Mutating a minibinder against a DTX3L-like ubiquitin ligase

The target is E3 ubiquitin-protein ligase DTX3L-like isoform X1 from Styela clava: MMRQQSQEMEDTKKENKELKQKIKEFPSSSKVASSGLGIIHQQPPDGRMSVKTLDQSLPGYGELYTFVITYSFPAGSLNGVSYEAKEFTEYLPAVGYFKNMLTKAFNAGLLFKIQIIKSNRGEIIWNDEIPHKTNKYGGPENNGYPDDGHSKKLREALMAKLKLAGIRL

The starting binder is: SNPDLSPKEQAEEDIKFAKKFIKKYKKLVKKYKGSGQAKKYKDPIDMLEFAVELYQKEIKELEQ

Modelled complex:
């Protein structure tokens, strides 16, 4: 039984309003080509992680609910490289231990990095050493579910990163 | 999570929850044995069994 439904409903209402506004502003094209200018291997500060629980199951996870995890970053700069605000969403079966690992990794700055696209401009991107499902459906070709072996890849990547950072599970 | 539970009690509750779903999914694997449909339940079983293992380690550490 989920004990956070009333708070999650309130957070969901606020997030839905913000998401509707951001969807109207997002460009359709988001592919970032490597510029050869390098990567800042630091997650931008002042990001926020929020988790919503949906009463729907992902393919293969019947009767389990779904965590929708949103990472929001304000505009800012690191090392003279400025970047615009950006938001990321991923989907996870509602198994609390995995959400807790993602929370620890986010708080330790392990989930995102900055791709330099010009000498003074960058773009926030996933740290792709950690797999993320950005779609609910469509299997591996659509970066969605079902995907045999996904939870193993995810836990191995998270455990390796947390261990290297000195963070105990 | 229930804020009235101790960390140990919360982990025990999460283990019970995970084991219920492991049992359900293993029944589905048996039901669909020999078909491509059985494969889709491998990931949820693996995910939940990993969580059980780690919650059990947490309980042992809390009992020290």
């Amino acid at each position: 039984m989920m004990r956070q439904q009333s708070q999650e409903m309130e957070d969901t209402k606020k997030e839905n309003k913000e998401l509707k506004q951001k969807i109207k502003e997002f460009p359709s094209s988001s592919k970032v080509a490597s510029s050869g200018l390098g990567i800042i291997h630091q997650q931008p500060p002042d990001g926020r992680m929020s988790v919503k629980t949906l009463d729907q199951s992902l393919p293969g996870y019947g009767e389990l609910y779904t965590f929708v995890i949103t990472y929001s970053f304000p505009a800012g700069s690191l090392n003279g490289v400025s970047y615009e605000a950006k938001e990321f969403t991923e989907y996870l079966p509602a198994v609390g231990y995995f959400k807790n690992m993602l929370t620890k990794a986010f708080n330790a700055g392990l989930l995102f990095k900055i791709q330099i696209i010009k000498s003074n401009r960058g773009e926030i991107i996933w740290n792709d050493e950690i797999p993320h499902k950005t779609n609910k459906y469509g299997g591996p070709e659509n970066n969605g579910y079902p995907d045999d072996g996904h939870s193993k890849k995810l836990r191995e990547a998270l455990m390796a990163k947390l261990k290297l950072a000195g963070i105990r599970l | 999570s229930n804020p009235d539970l101790s960390p140990k009690e919360q982990a025990e509750e999460d283990i019970k929850f995970a084991k219920k779903f492991i049992k359900k999914y293993k029944k589905l694997v048996k039901k669909y044995k020999g078909s491509g449909q059985a494969k889709k339940y491998k990931d949820p079983i693996d995910m939940l069994e990993f969580a059980v293992e780690l919650y059990q380690k947490e309980i042992k550490e809390l009992e020290q």

All structures here are computed, and the effect of each mutation is inferred from those predictions rather than measured.

What does Ser35Gly/Leu54Gly do to the starting binder? The pair is predicted to be beneficial and becomes the reference, the design that later rounds build on and are compared with. Loop position 35 has no steady target contact either way. In helix 2, Gly54 largely gives up leucine's packing against target Tyr97, which binder Phe50 and Ala51 now meet. Removing bulk may let the helix settle closer.

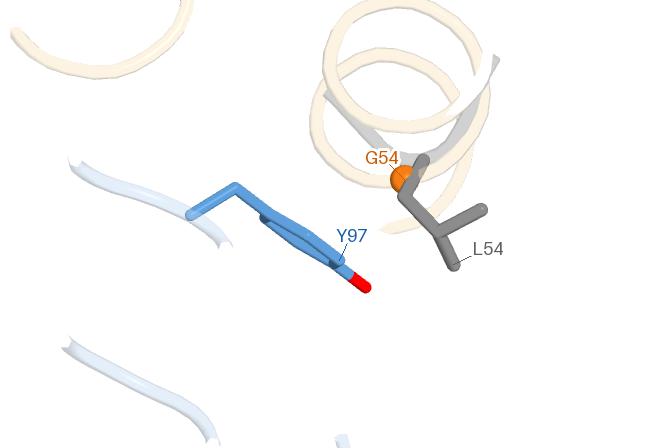
Leu54Gly beside target Tyr97, with the old side chain gray, the new one orange and the target blue. Here and below, any dashes link polar atoms that lie close in one sampled model; the discussion ignores those that don't recur across predictions.

How does Asp43Thr/Ala51Leu, in helix 2, fare? It is expected to hurt badly. In the reference, Asp43 hydrogen-bonds to target Tyr61 and Ser151, and Ala51 rests against target Tyr97. The mutant cannot be placed reliably, so lost bonds and crowding are only possible explanations.

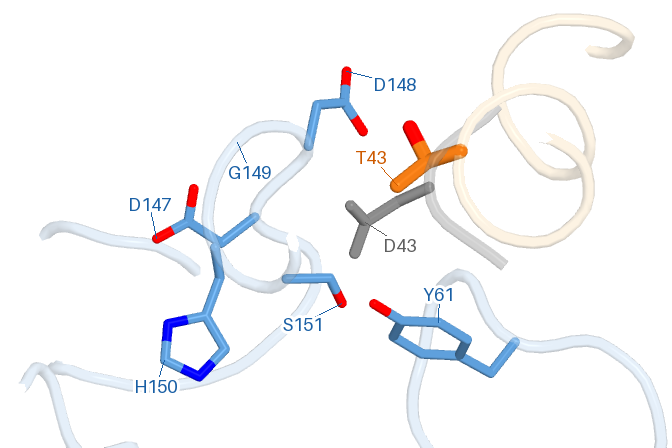
Asp43Thr with target Tyr61 and Asp147 through Ser151.

What about Asp43Arg/Glu58Asp? The prediction is deleterious. Arg43 trades aspartate's hydrogen bonds for packing and a salt bridge to target Asp148, while Asp58, further along helix 2, bonds to target Tyr97 and Arg155. However, the binder shifts, and its Phe17 and Phe21 leave target Leu64. New salt bridges apparently do not repay these losses.

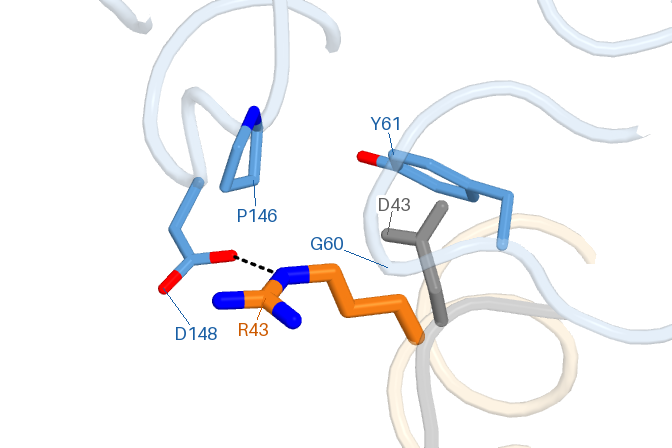
Asp43Arg with target Gly60, Tyr61, Pro146 and Asp148, the old binder overlaid on the new pose.

Does Tyr25Thr/Tyr55Ala help or hurt? It is expected to hurt. Tyr25 in helix 1 and Tyr55 in helix 2 hydrogen-bond to the target backbone at Glu63 and Tyr97, respectively. Neither replacement keeps a steady contact, probably for lack of reach, and the binder moves.

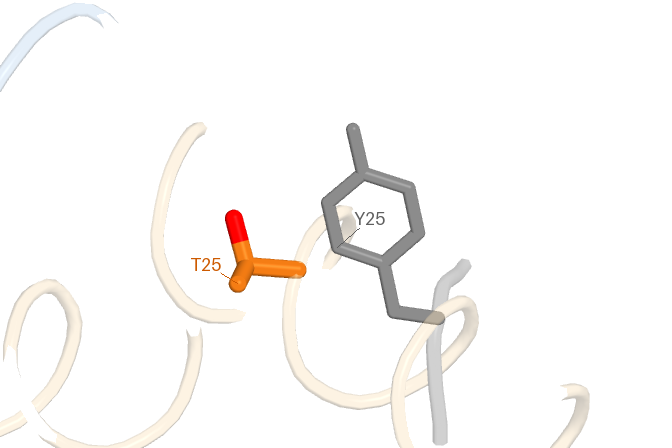
Tyr25Thr, with the old binder overlaid on the new pose.

What follows from Asp14Arg/Pro44Gly? This pair is expected to help, and it joins the earlier glycines in the new reference. Arg14 in helix 1 grazes target Asn100, where aspartate had no steady partner, and Gly44 only brushes target Tyr61, against which proline packed. Elsewhere, binder Tyr25 gains packing on target Tyr61, and binder Lys40 on target Pro146. The benefit may therefore be indirect, and neither mutation can take sole credit.

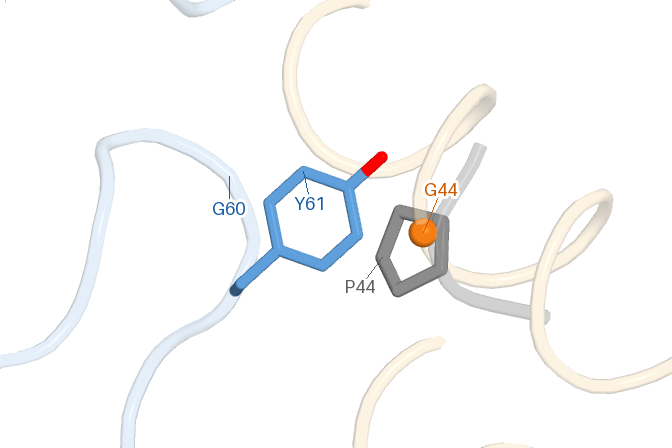
Pro44Gly beside target Gly60 and Tyr61.

How does helix 2 take Lys40Ile/Leu48Phe? The result is predicted to be strongly deleterious. Position 40 moves from target Pro146 to Gly60, and Phe48 adds target Leu64 to the existing Val95 contact. Meanwhile, binder Tyr25 loses its bond to the target's Tyr61 backbone and binder Asp43 loses some packing, so the new contacts may come at the expense of better ones.

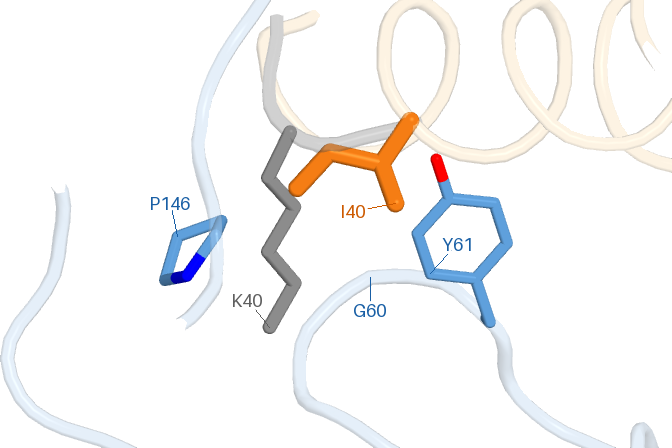
Lys40Ile with target Gly60, Tyr61 and Pro146.

What happens with Phe21Met/Asp43Gln? It is expected to hurt considerably. In helix 1, Phe21 packs against target Glu63 and Leu64, whereas methionine hardly reaches Leu64. Gln43 lies against target Gly60 and Tyr61 without aspartate's hydrogen bonds to Tyr61, His150 and Ser151. The pose shifts, plausibly because two anchors loosen together.

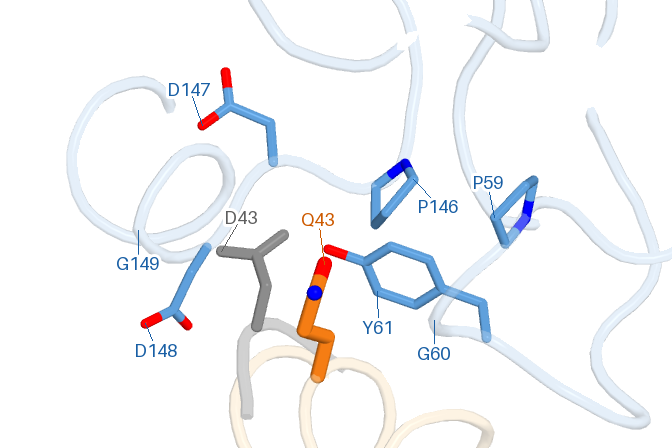
Asp43Gln with target Pro59 through Tyr61 and Pro146 through Gly149.

Where does Gly44Ala/Ala51Val lead? The prediction is strongly deleterious. Gly44 sits lightly by target Gly60 and Tyr61, and Ala51 against target Tyr97. Enlarging both leaves no dependable pose, which suggests, without contacts to confirm it, that this face of helix 2 has little spare room.

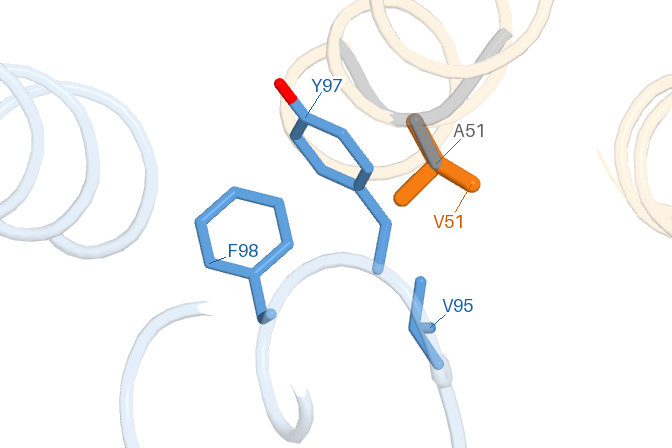
Ala51Val overlaid on the reference pose, with target Val95, Tyr97 and Phe98.

What is the effect of Tyr25Phe/Leu48Ile? These mutations are expected to hurt. Phe25 lacks the hydroxyl that bonds to the target backbone at Tyr61 and Gly62, and it meets target Val95 instead. Position 48 moves from Val95 to target Leu64 as the binder repositions. Even conservative changes can rearrange a modelled interface.

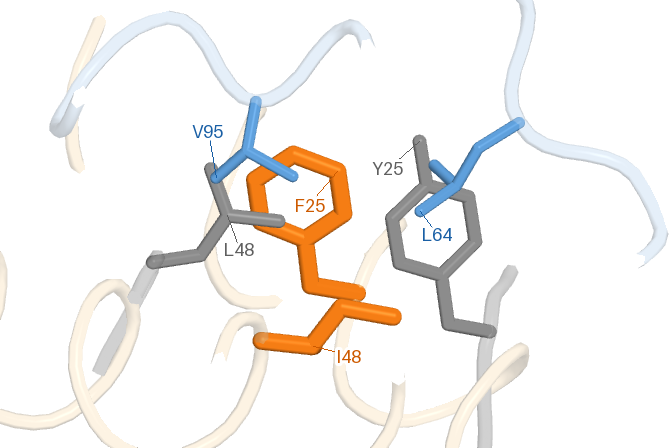
Tyr25Phe/Leu48Ile with target Leu64 and Val95, the old binder overlaid on the new pose.

How does Phe50Tyr/Glu61Asp compare with the reference? It is predicted to be neutral and is not carried forward. In helix 2, Tyr50 keeps phenylalanine's packing against target Phe98, Ser151, Lys152 and Arg155, so the shared ring seems to be what counts. Binder position 61 has no steady contact with either side chain.

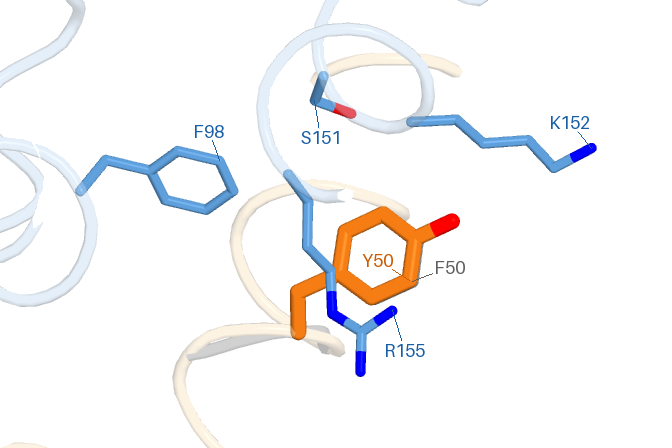
Phe50Tyr with target Phe98, Ser151, Lys152 and Arg155.

And Lys24Arg/Tyr25Trp, in helix 1? Little change is expected, and the reference stays. Arg24 preserves lysine's salt bridge to target Glu63. Trp25 packs against target Tyr61 and Leu64 and keeps the backbone bond to Gly62, though not to Tyr61. Like tyrosine, tryptophan combines a ring with a hydrogen-bond donor, which may explain the tolerance.

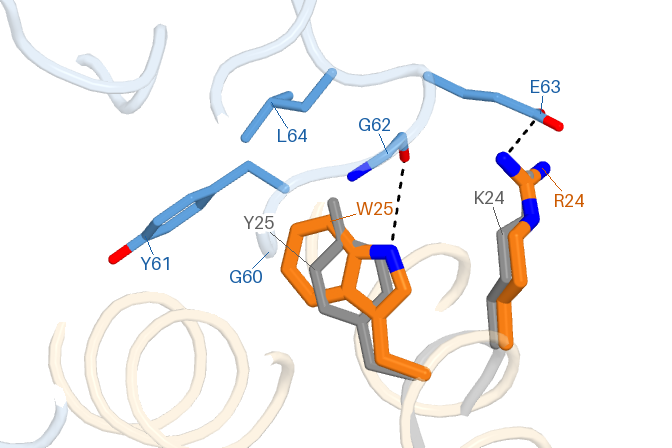
Lys24Arg/Tyr25Trp with target Gly60 through Leu64.

What does Lys39Ile/Asp43Glu bring? This round is predicted to be deleterious. Position 39 in helix 2 swaps a faint contact with target Asp148 for one with Gly60. Glu43 still bonds to target Ser151, but loses the bonds to the His150 and Ser151 backbone and approaches the negative Asp148. The longer acid may fit this site less well.

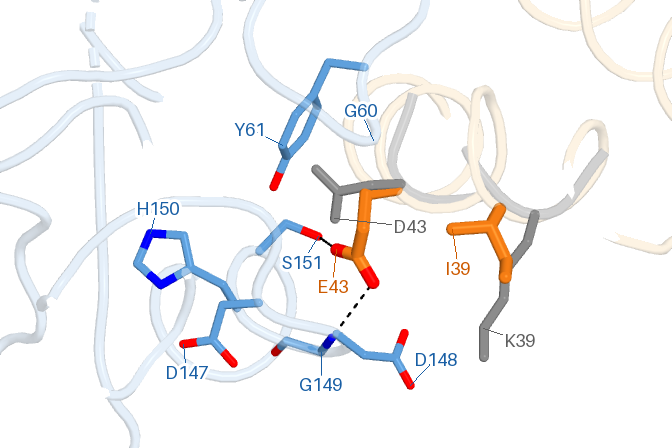
Lys39Ile/Asp43Glu with target Gly60, Tyr61 and Asp147 through Ser151, the old binder overlaid on the new pose.

How does Tyr25Phe/Ala51Leu turn out? It is expected to hurt severely. The pair removes the hydroxyl that bonds to target Tyr61 and Gly62 and adds bulk facing target Tyr97. No trustworthy pose emerges, so contacts cannot separate the two effects.

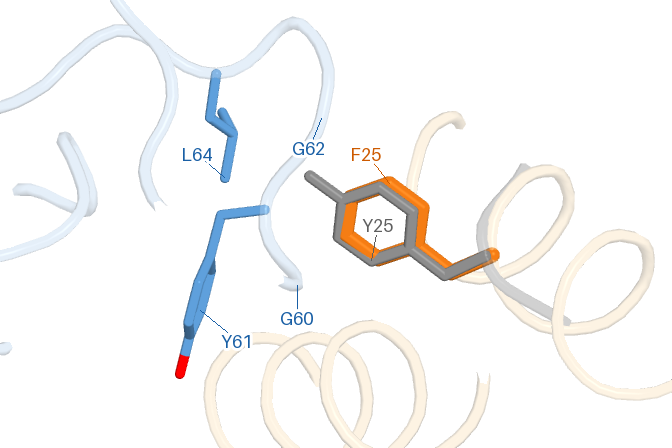
Tyr25Phe overlaid on the reference pose, with target Gly60, Tyr61, Gly62 and Leu64.

What of Tyr25Phe/Met47Ile? A strongly deleterious effect is predicted. Phe25 still lies against target Tyr61 but makes no backbone bonds. In helix 2, Ile47 retains methionine's packing against target Tyr61, Pro93, Val95 and Phe98, yet loses both packing and a hydrogen bond with Ser151. Hydrophobic contact alone appears insufficient.

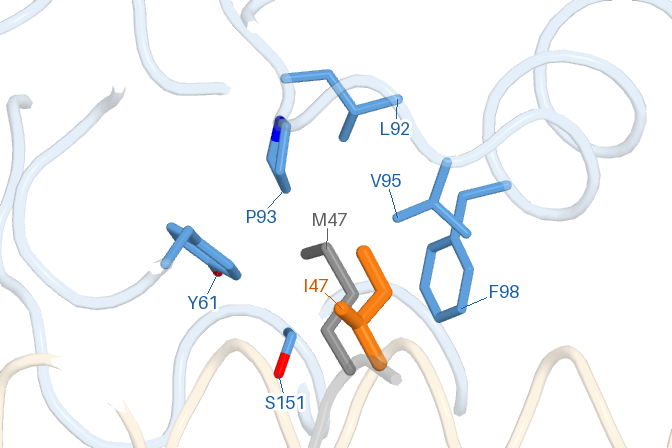
Met47Ile with target Tyr61, Leu92, Pro93, Val95, Phe98 and Ser151.

Does Asp43Glu/Ala51Glu help or hurt? It is expected to hurt greatly. Glu43 bonds to the target backbone from Gly149 to Ser151 but loses the bond to Tyr61. Glu51 keeps alanine's contact with target Tyr97, reaches Val95 and bonds to the Gly96 and Tyr97 backbone. Placing a charge against this largely nonpolar patch may cost more than those bonds return.

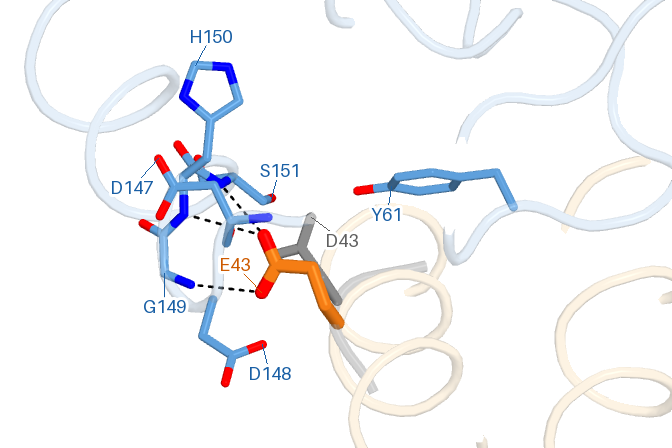
Asp43Glu with target Tyr61 and Asp147 through Ser151, the old binder overlaid on the new pose.

What comes of Lys24Arg/Met47Trp? The pair is predicted to be highly deleterious. Arg24 keeps the salt bridge to target Glu63, and Trp47 extends methionine's contacts to target Leu92, His150 and Leu154. However, binder Asp43 loses its bond to the target's His150 backbone and nears the like-charged Asp148. The large ring may fill its pocket by disturbing the neighboring polar site.

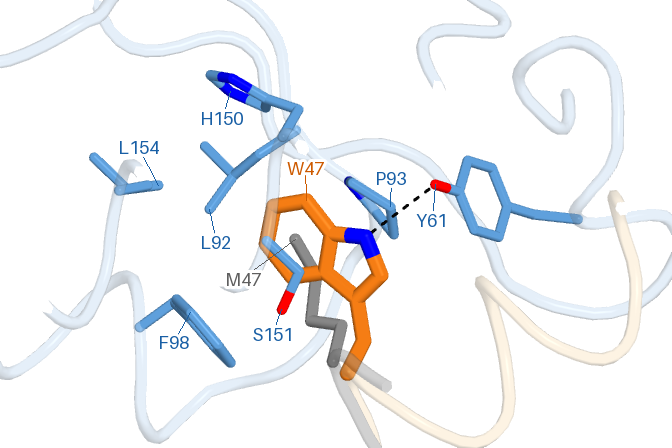
Met47Trp with target Tyr61, Leu92, Pro93, Phe98, His150, Ser151 and Leu154.

How does Lys42Gln/Ala51Leu fare? It is expected to hurt substantially. Lys42 in helix 2 forms a salt bridge with target Asp148, which glutamine cannot make, and Ala51 faces target Tyr97. As in the other rounds with Leu51, the binder finds no reliable placement. That pattern points to crowding, although leucine is never tested alone.

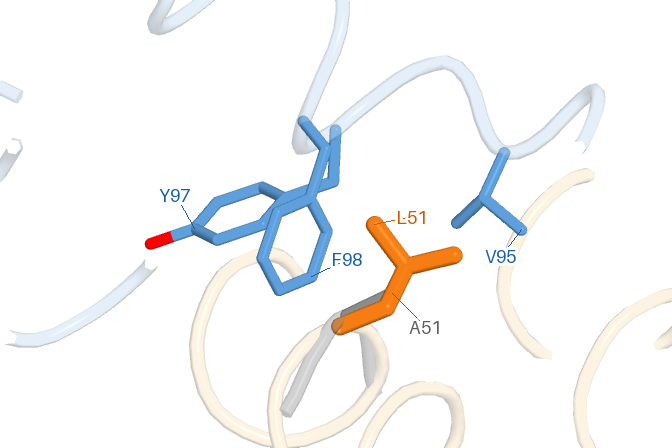
Ala51Leu overlaid on the reference pose, with target Val95, Tyr97 and Phe98.

What does Leu48Trp/Phe50Trp do? It is predicted to be very deleterious. Leu48 ordinarily meets target Val95, and Phe50 lies against the patch around target Phe98 and Arg155. Two tryptophans may be too bulky, but the pose is too uncertain to show this.

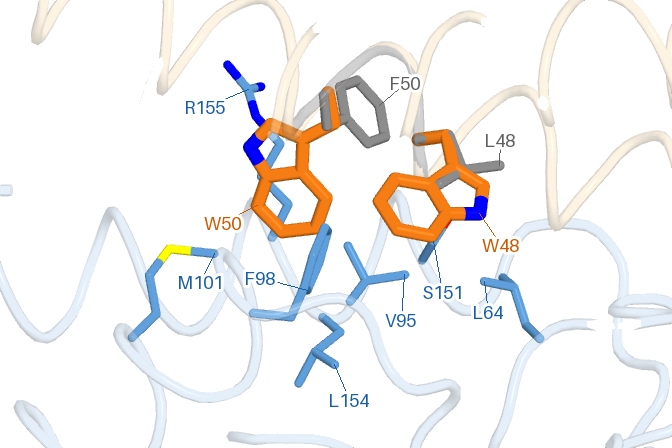
Leu48Trp/Phe50Trp overlaid on the reference pose, with target residues including Leu64, Val95, Phe98 and Arg155.

The best design overall comes from the fifth round, carries Asp14Arg/Ser35Gly/Pro44Gly/Leu54Gly and is predicted to be far better than the start: SNPDLSPKEQAEERIKFAKKFIKKYKKLVKKYKGGGQAKKYKDGIDMLEFAVEGYQKEIKELEQ

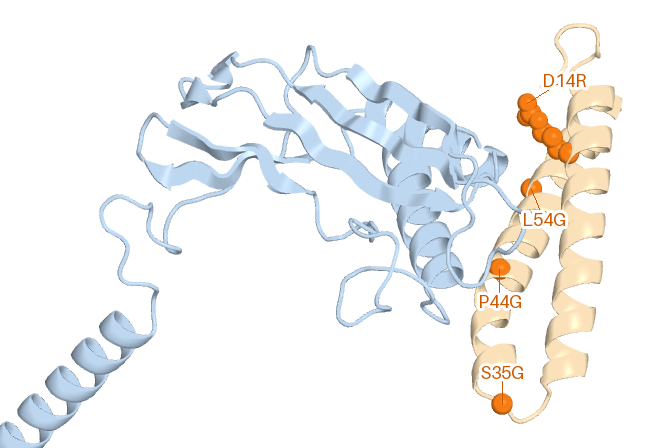
The whole final complex, with the target pale blue, the binder pale orange and side chains that differ from the start as orange spheres.

Against this target, the predictions favor a short acid at binder position 43, where aspartate bonds to target Tyr61, His150 and Ser151. Beside it, they favor flexible Met47 in the pocket lined by target Tyr61, Pro93, Val95 and Phe98, Leu48 against Val95, and phenylalanine or tyrosine at binder position 50. Small residues are favored at binder positions 44, 51 and 54, with Tyr55 reaching target Tyr97. On helix 1, the preferred arrangement has Phe17 and Phe21 against target Leu64, a positive residue at 24 for target Glu63, and an aromatic hydrogen-bond donor at 25.

The predictions argue against replacing binder Asp43, enlarging Ala51, removing the donor at 25, or putting large rings at 47 and 48. Since mutations come in pairs throughout, these preferences are inferences, but together they favor preserving the existing hydrogen bonds and a close fit over adding contacts.